# Reshaping a nanobody against a bacterial hydrolase

The surface covered by this nanobody comprised the end of a helix, nearby loops and a stretch close to the N-terminus. It belonged to an alpha/beta fold hydrolase from Enterobacterales, possibly one domain of a larger protein. Every structure and outcome here was computed rather than measured.

Target sequence: MNSFYSHLAGATVRWFDFQGQGDPIVFIHGLGCASSYDYLPVVSNPILNGRRALLIDLPGYGYSDKPLQFGYRIADQAAVVVEWLNKLQVSRCILYGHSMGGSVAIEAAQRLGKRVEALIVAEPTGQA

Starting nanobody: EVQLVESGGGLVQAGGSLRLSCVASGIAASEIDGAWYRQPPGNERDWVATITGEYPLYADSVKGRFTVSRDNAKNTLYLQMNSLEPEDTATYYCWDDDRRIWGQGTLVTVSS

Co-folded model of the target and the binder:
Amino acid sequence: MNSFYSHLAGATVRWFDFQGQGDPIVFIHGLGCASSYDYLPVVSNPILNGRRALLIDLPGYGYSDKPLQFGYRIADQAAVVVEWLNKLQVSRCILYGHSMGGSVAIEAAQRLGKRVEALIVAEPTGQA
Amino acid sequence: EVQLVESGGGLVQAGGSLRLSCVASGIAASEIDGAWYRQPPGNERDWVATITGEYPLYADSVKGRFTVSRDNAKNTLYLQMNSLEPEDTATYYCWDDDRRIWGQGTLVTVSS
């Protein structure tokens, strides 16, 4: 289990790297969830087809810190995702977001632009 | 010993521009996950911008006005500040995430 310090969140963020080939698929969990809780189904999914998988526990969730001064808006979380992918030097990726994580992924994709090869949103629960 | 030394601060009128420098020694600038912070008078340090490899990132309050960059030949990180506002008045610090070290700071004063 990996970590990075987020300047935006003022906190340590935890993340997982399942080695594979090619540009990574990036998984962003939904509200009340964490990638750390359910990552076995993610890494077992045949859609990965040997592709690298990156899983984040957003600030306030799972093994990540829960800072009091962080705003927790969709835009704040998306900014942390971008900060994280910059730290990893990810130049191209597929973003996958479930529920609230879908809203985060949409916002992150707008910021990342051409670095997002494809955007997949599952079971969105509404606007932030 | 790894050191970061900021320079380029000063007094500037609102709407003006200023470029801050952070010279690294004891480490190559290419190996720095560098960040700029600022501390307004009487306040805590706030994050301003980060450059990690080739990827800059900015706080919303400075986006579009500030540019962070790196010159590896000069072992230097830069913060170009345009369209300065009085709210930008602060001591600006260079920070290395991996080694958790601060520079001494350089004061920027923006007059109205």

Numbering ran sequentially along each chain, not by an antibody scheme. Each variant carried substitutions in the nanobody and was compared with the parent, the best design up to that point.

## 1. P56Y+L57K

The predicted binding outlook for P56Y+L57K was negative. In CDR2, P56 had grazed target N86, while L57 lay against target L8 and E83. The variant found no reliable pose, perhaps because the loop lost both a rigid proline and a hydrophobic contact.

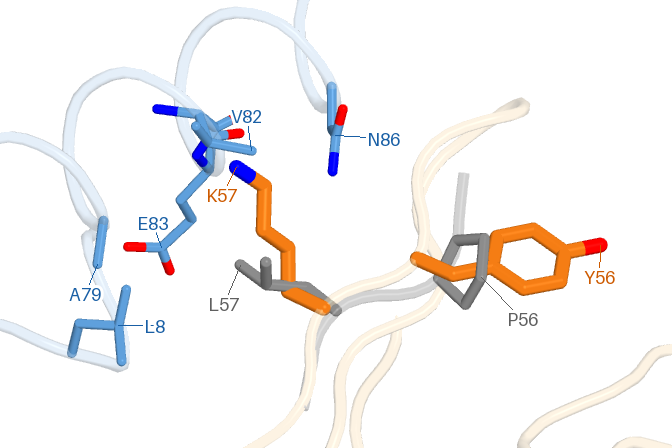
P56Y+L57K overlaid on the parent's pose near target L8, E83 and N86, with old side chains gray, new ones orange and target residues blue. Only one of the repeated predictions is pictured each time, with dashes for its possible hydrogen bonds; the text counts only contacts that most of the models share.

## 2. Y55N+L57V

The Y55N+L57V mutant was expected to bind less avidly than the parent. Y55, in CDR2, had rested on target N86, Q89 and R115. Both side chains shrank, plausibly covering too little surface, and the placement became uncertain.

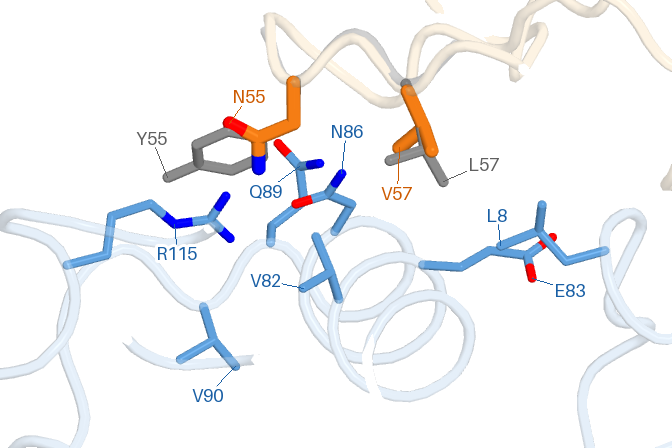
Y55N+L57V on the parent's pose, near target L8, E83, N86 and R115.

## 3. G53T+Y55F

In a word, the prediction for G53T+Y55F was worse. G53, also in CDR2, had only brushed target Q89. It gained a branched side chain while Y55 lost its hydroxyl, and either change could have left the complex ill defined.

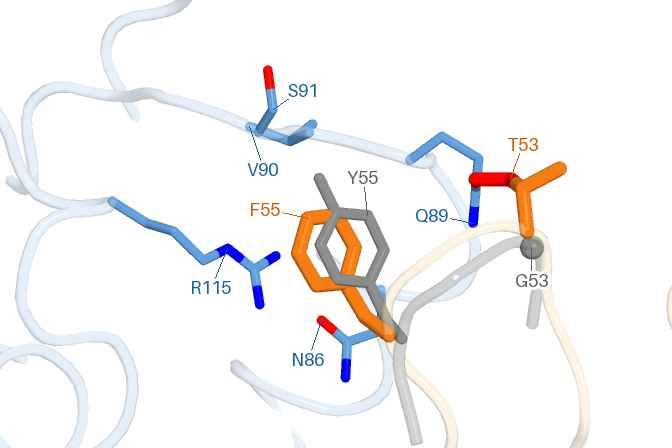
G53T+Y55F beside target N86, Q89 and R115.

## 4. G53S+Y55F

With G53S+Y55F, the complex was predicted to form less readily. Even the smaller serine gave no dependable pose, so branching alone seemed not to be the problem. The missing glycine and missing hydroxyl both remained suspects.

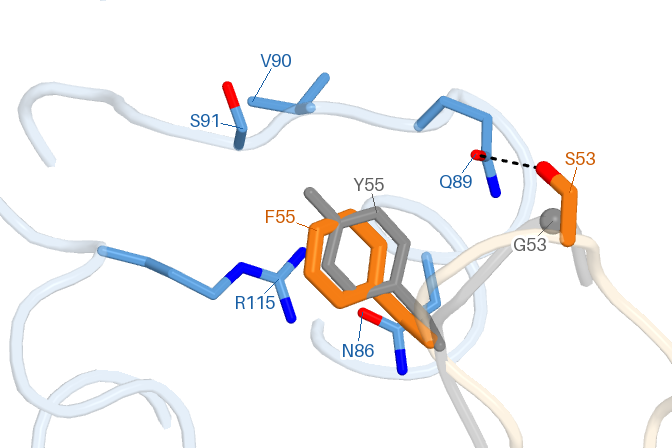
G53S+Y55F beside target N86, Q89 and R115.

## 5. D98N

For D98N, the computed outlook was positive. This CDR3 residue traded a salt bridge with target K87 for a hydrogen bond. Nanobody D33 had also paired with that lysine, so a neutral amide may have eased crowding among negative charges. D98N was carried forward.

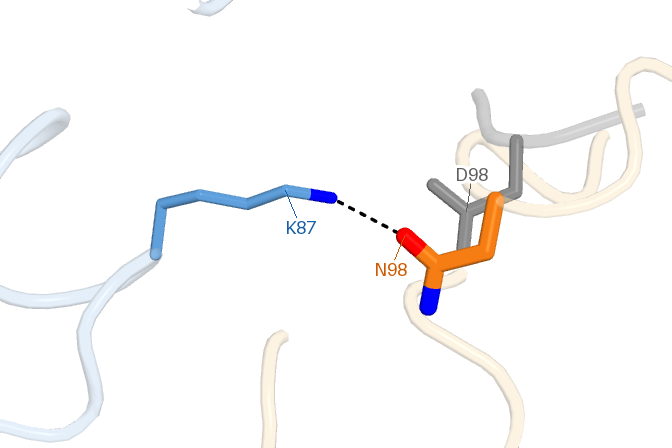
D98N next to target K87.

## 6. T52S+Y55W

T52S+Y55W was expected to bind more avidly than the parent. W55 kept tyrosine's contacts with target N86, Q89 and R115 and reached target V90 and S91 too. In CDR2, T52 had touched target K87 and made a backbone hydrogen bond to target Q89; S52 leaned on target N86 instead. N98 lost its hydrogen bond.

The broader ring offered a plausible explanation, though neither substitution was tested alone. Both were kept.

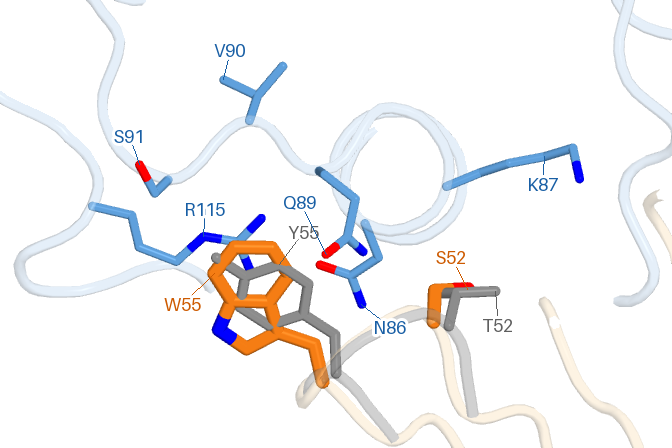
T52S+Y55W among target N86, K87, Q89, V90, S91 and R115.

## 7. W55D

The computed verdict on W55D was far worse. A short carboxylate replaced the ring spanning that patch, and no convincing pose remained. Charge near target R115 apparently could not replace the packing.

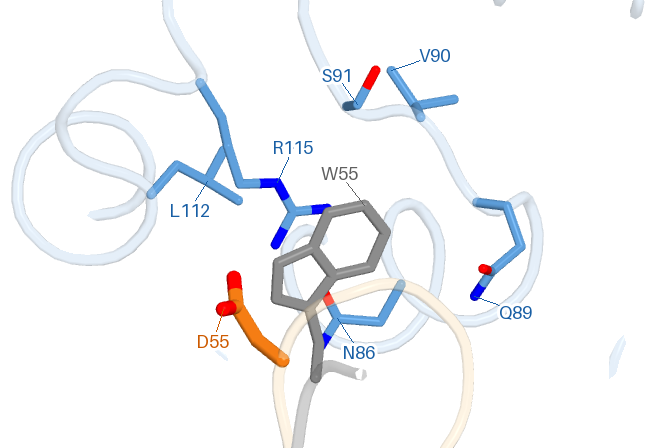
W55D on the parent's pose, near target N86, Q89 and R115.

## 8. D33G+P56V

D33G+P56V was predicted to make the complex form far less readily. CDR1 lost the acid that paired with target K87, and CDR2 lost its proline beside target N86. Both changes could loosen the loops, and the docking became unreliable.

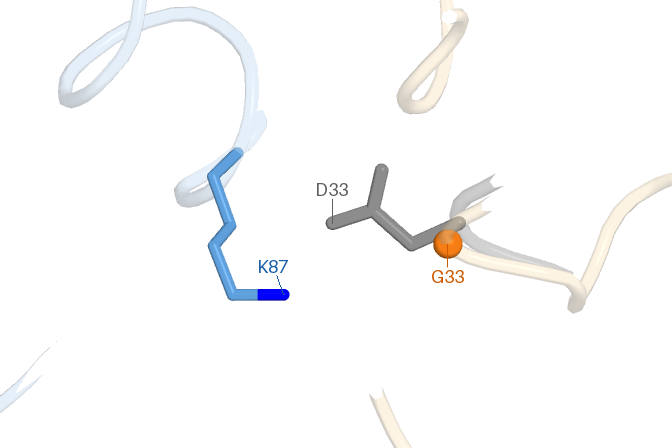
D33G on the parent's pose, near target K87.

## 9. S52L+W55Y

The modelled outlook for S52L+W55Y was strongly negative, without a trustworthy pose. Tyrosine had served at position 55 earlier, which cast suspicion on leucine crowding target N86, although the smaller ring may have contributed.

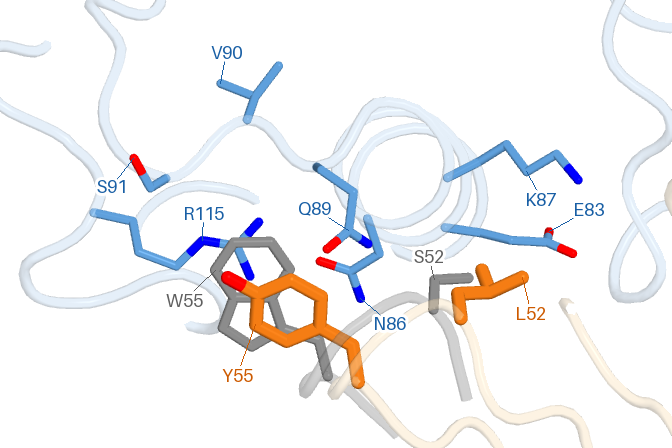
S52L+W55Y near target N86, K87, Q89 and R115.

## 10. W55F+D97N

W55F+D97N was expected to bind far less avidly. In the parent, CDR3's D97 had hydrogen-bonded to target H7 and formed a salt bridge with target K87. Removing its charge while shrinking the ring at 55 may have weakened two anchors; no clear pose emerged.

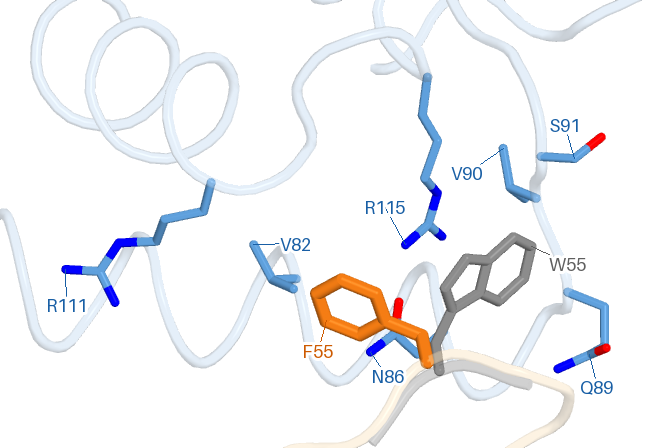
W55F on the parent's pose, near target N86, Q89 and R115.

## 11. W55E

Summed up briefly, the prediction for W55E was much worse. Glutamate reached farther than aspartate, yet the nanobody again failed to settle. Neither acid offered tryptophan's flat face, the likely reason both fared badly.

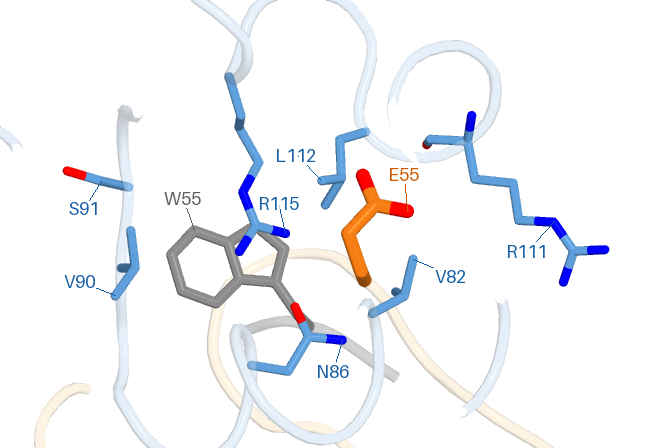
W55E near target N86, V90, S91 and R115.

## 12. G53W+D97A

After G53W+D97A, the modelled complex formed far less readily. Alanine could not reproduce D97's bonds to target H7 and K87, and tryptophan added bulk beside target Q89. With no firm pose, the two effects could not be separated.

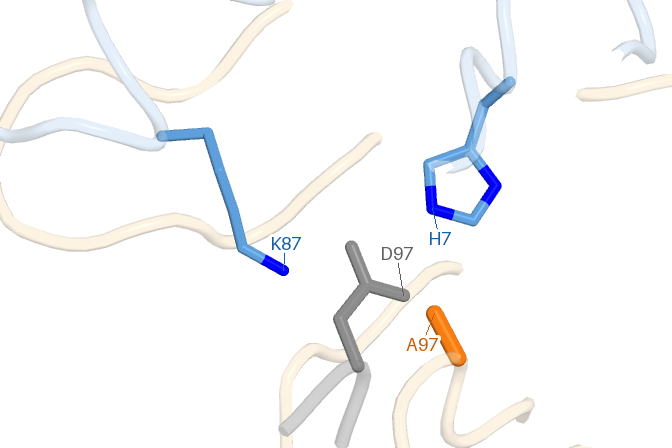
D97A near target H7 and K87.

## 13. T50I+D97E

T50I+D97E had a negative predicted outlook. In CDR2, I50 pressed on target H7, which threonine had merely skimmed. E97 touched target Y5 but lost aspartate's bonds to target H7 and K87, and nanobody L57 slipped off target L8. The charge was unchanged, suggesting that length mattered at 97.

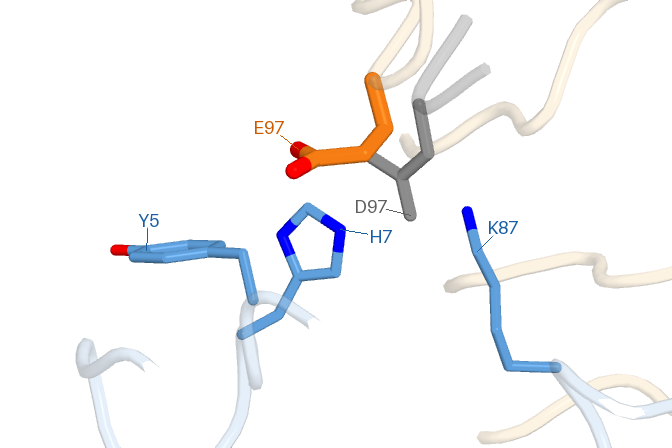
D97E near target Y5, H7 and K87.

## 14. D33Y+S52E

The D33Y+S52E mutant was expected to bind much less avidly. Tyrosine could not keep the salt bridge to target K87, and glutamate put a longer, charged group beside target N86. Either might explain the unresolved placement.

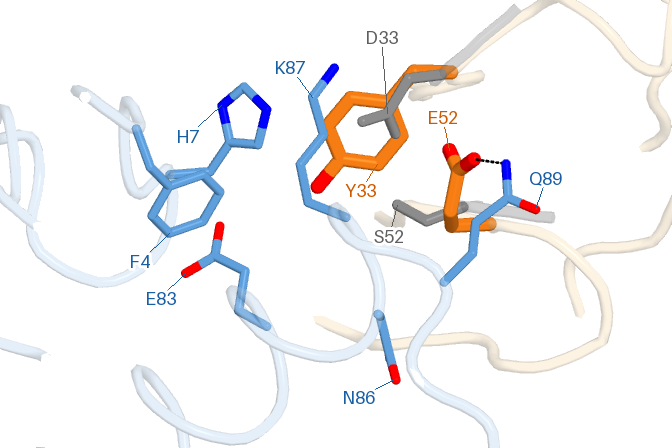
D33Y+S52E near target E83, N86 and K87.

## 15. S52H+W55G

The short version for S52H+W55G was far worse, as modelled. Glycine stripped away the ring covering target N86 through R115, while histidine enlarged position 52. Moving bulk along the loop yielded no credible pose.

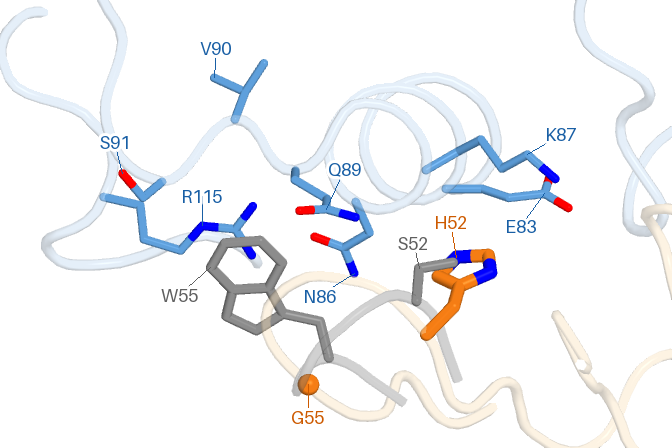
S52H+W55G near target N86, Q89 and R115.

## 16. D33L+S52F

With D33L+S52F, complex formation was predicted to be much less favorable. Hydrophobic groups replaced polar ones facing target K87 and N86, probably a poor match for that polar helix end. The pose was again undetermined.

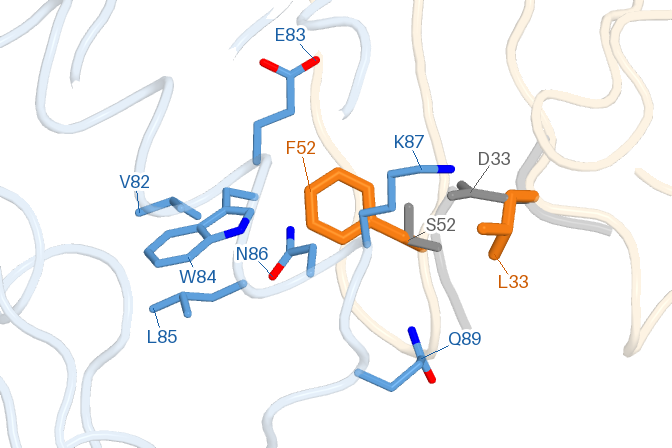
D33L+S52F on the parent's pose, near target N86 and K87.

## 17. E31P+R100K

The computed outlook for E31P+R100K was positive. Neither position, in CDR1 and CDR3 respectively, steadily touched the target before or after. Elsewhere, nanobody A35 and T50 settled against target H7, while D33 lost its salt bridge and L57 left target L8. The contacts did not clearly explain the gain, which may have come from altered loop shape. Both substitutions were kept.

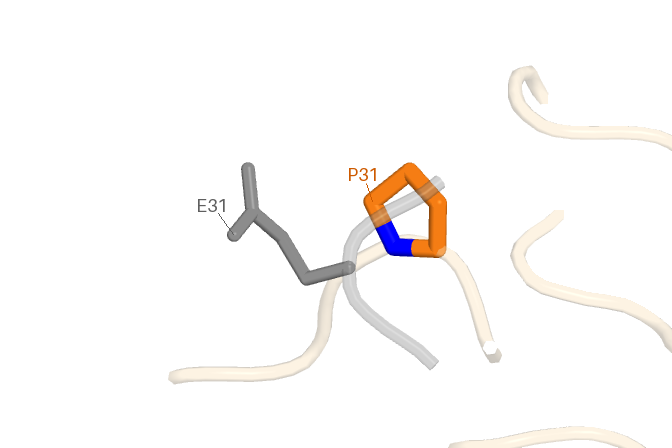
E31P, with the old nanobody laid onto the new pose and no target residue close enough to draw.

## 18. D97M+N98Y

D97M+N98Y was expected to bind far less avidly. In this parent, D97 held target H7 and K87, and N98 again hydrogen-bonded to that lysine. Larger, less polar residues presumably broke this network, and no reliable pose was found.

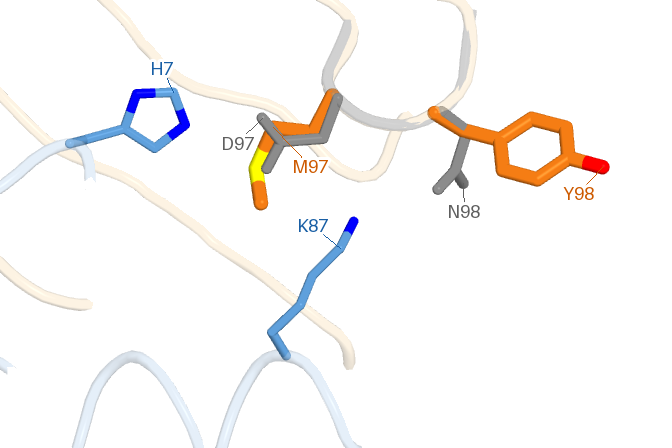
D97M+N98Y on the parent's pose, near target H7 and K87.

## What the predictions favored

The best design was variant 17, carrying E31P+T52S+Y55W+D98N+R100K. It was predicted to be far better than the start, with moderate confidence in its interface.

Final nanobody: EVQLVESGGGLVQAGGSLRLSCVASGIAASPIDGAWYRQPPGNERDWVATISGEWPLYADSVKGRFTVSRDNAKNTLYLQMNSLEPEDTATYYCWDDNRKIWGQGTLVTVSS

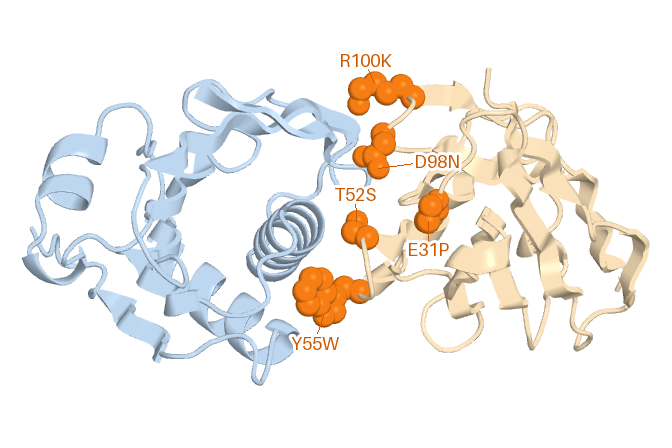
The final complex, with the target pale blue, the nanobody pale orange and the changed side chains as orange spheres.

The predictions favored enclosing target H7 with nanobody A35, T50 and framework residues Y37 and W47, with Y37 supplying a hydrogen bond. They favored a short acid at nanobody 97, linking target H7 and K87, beside a neutral amide at 98.

In CDR2, they favored tryptophan at 55 across target N86, Q89, S91 and R115, and a small serine at 52, against target N86 with its backbone bonded to target Q89. Leucine at 57 covered target V82 and E83.

The clearest thing to avoid was an acid at 55. Bulk at 52 and replacements of D33, G53, P56, L57 or D97 also fared poorly, but only in paired substitutions, so those cautions were less certain.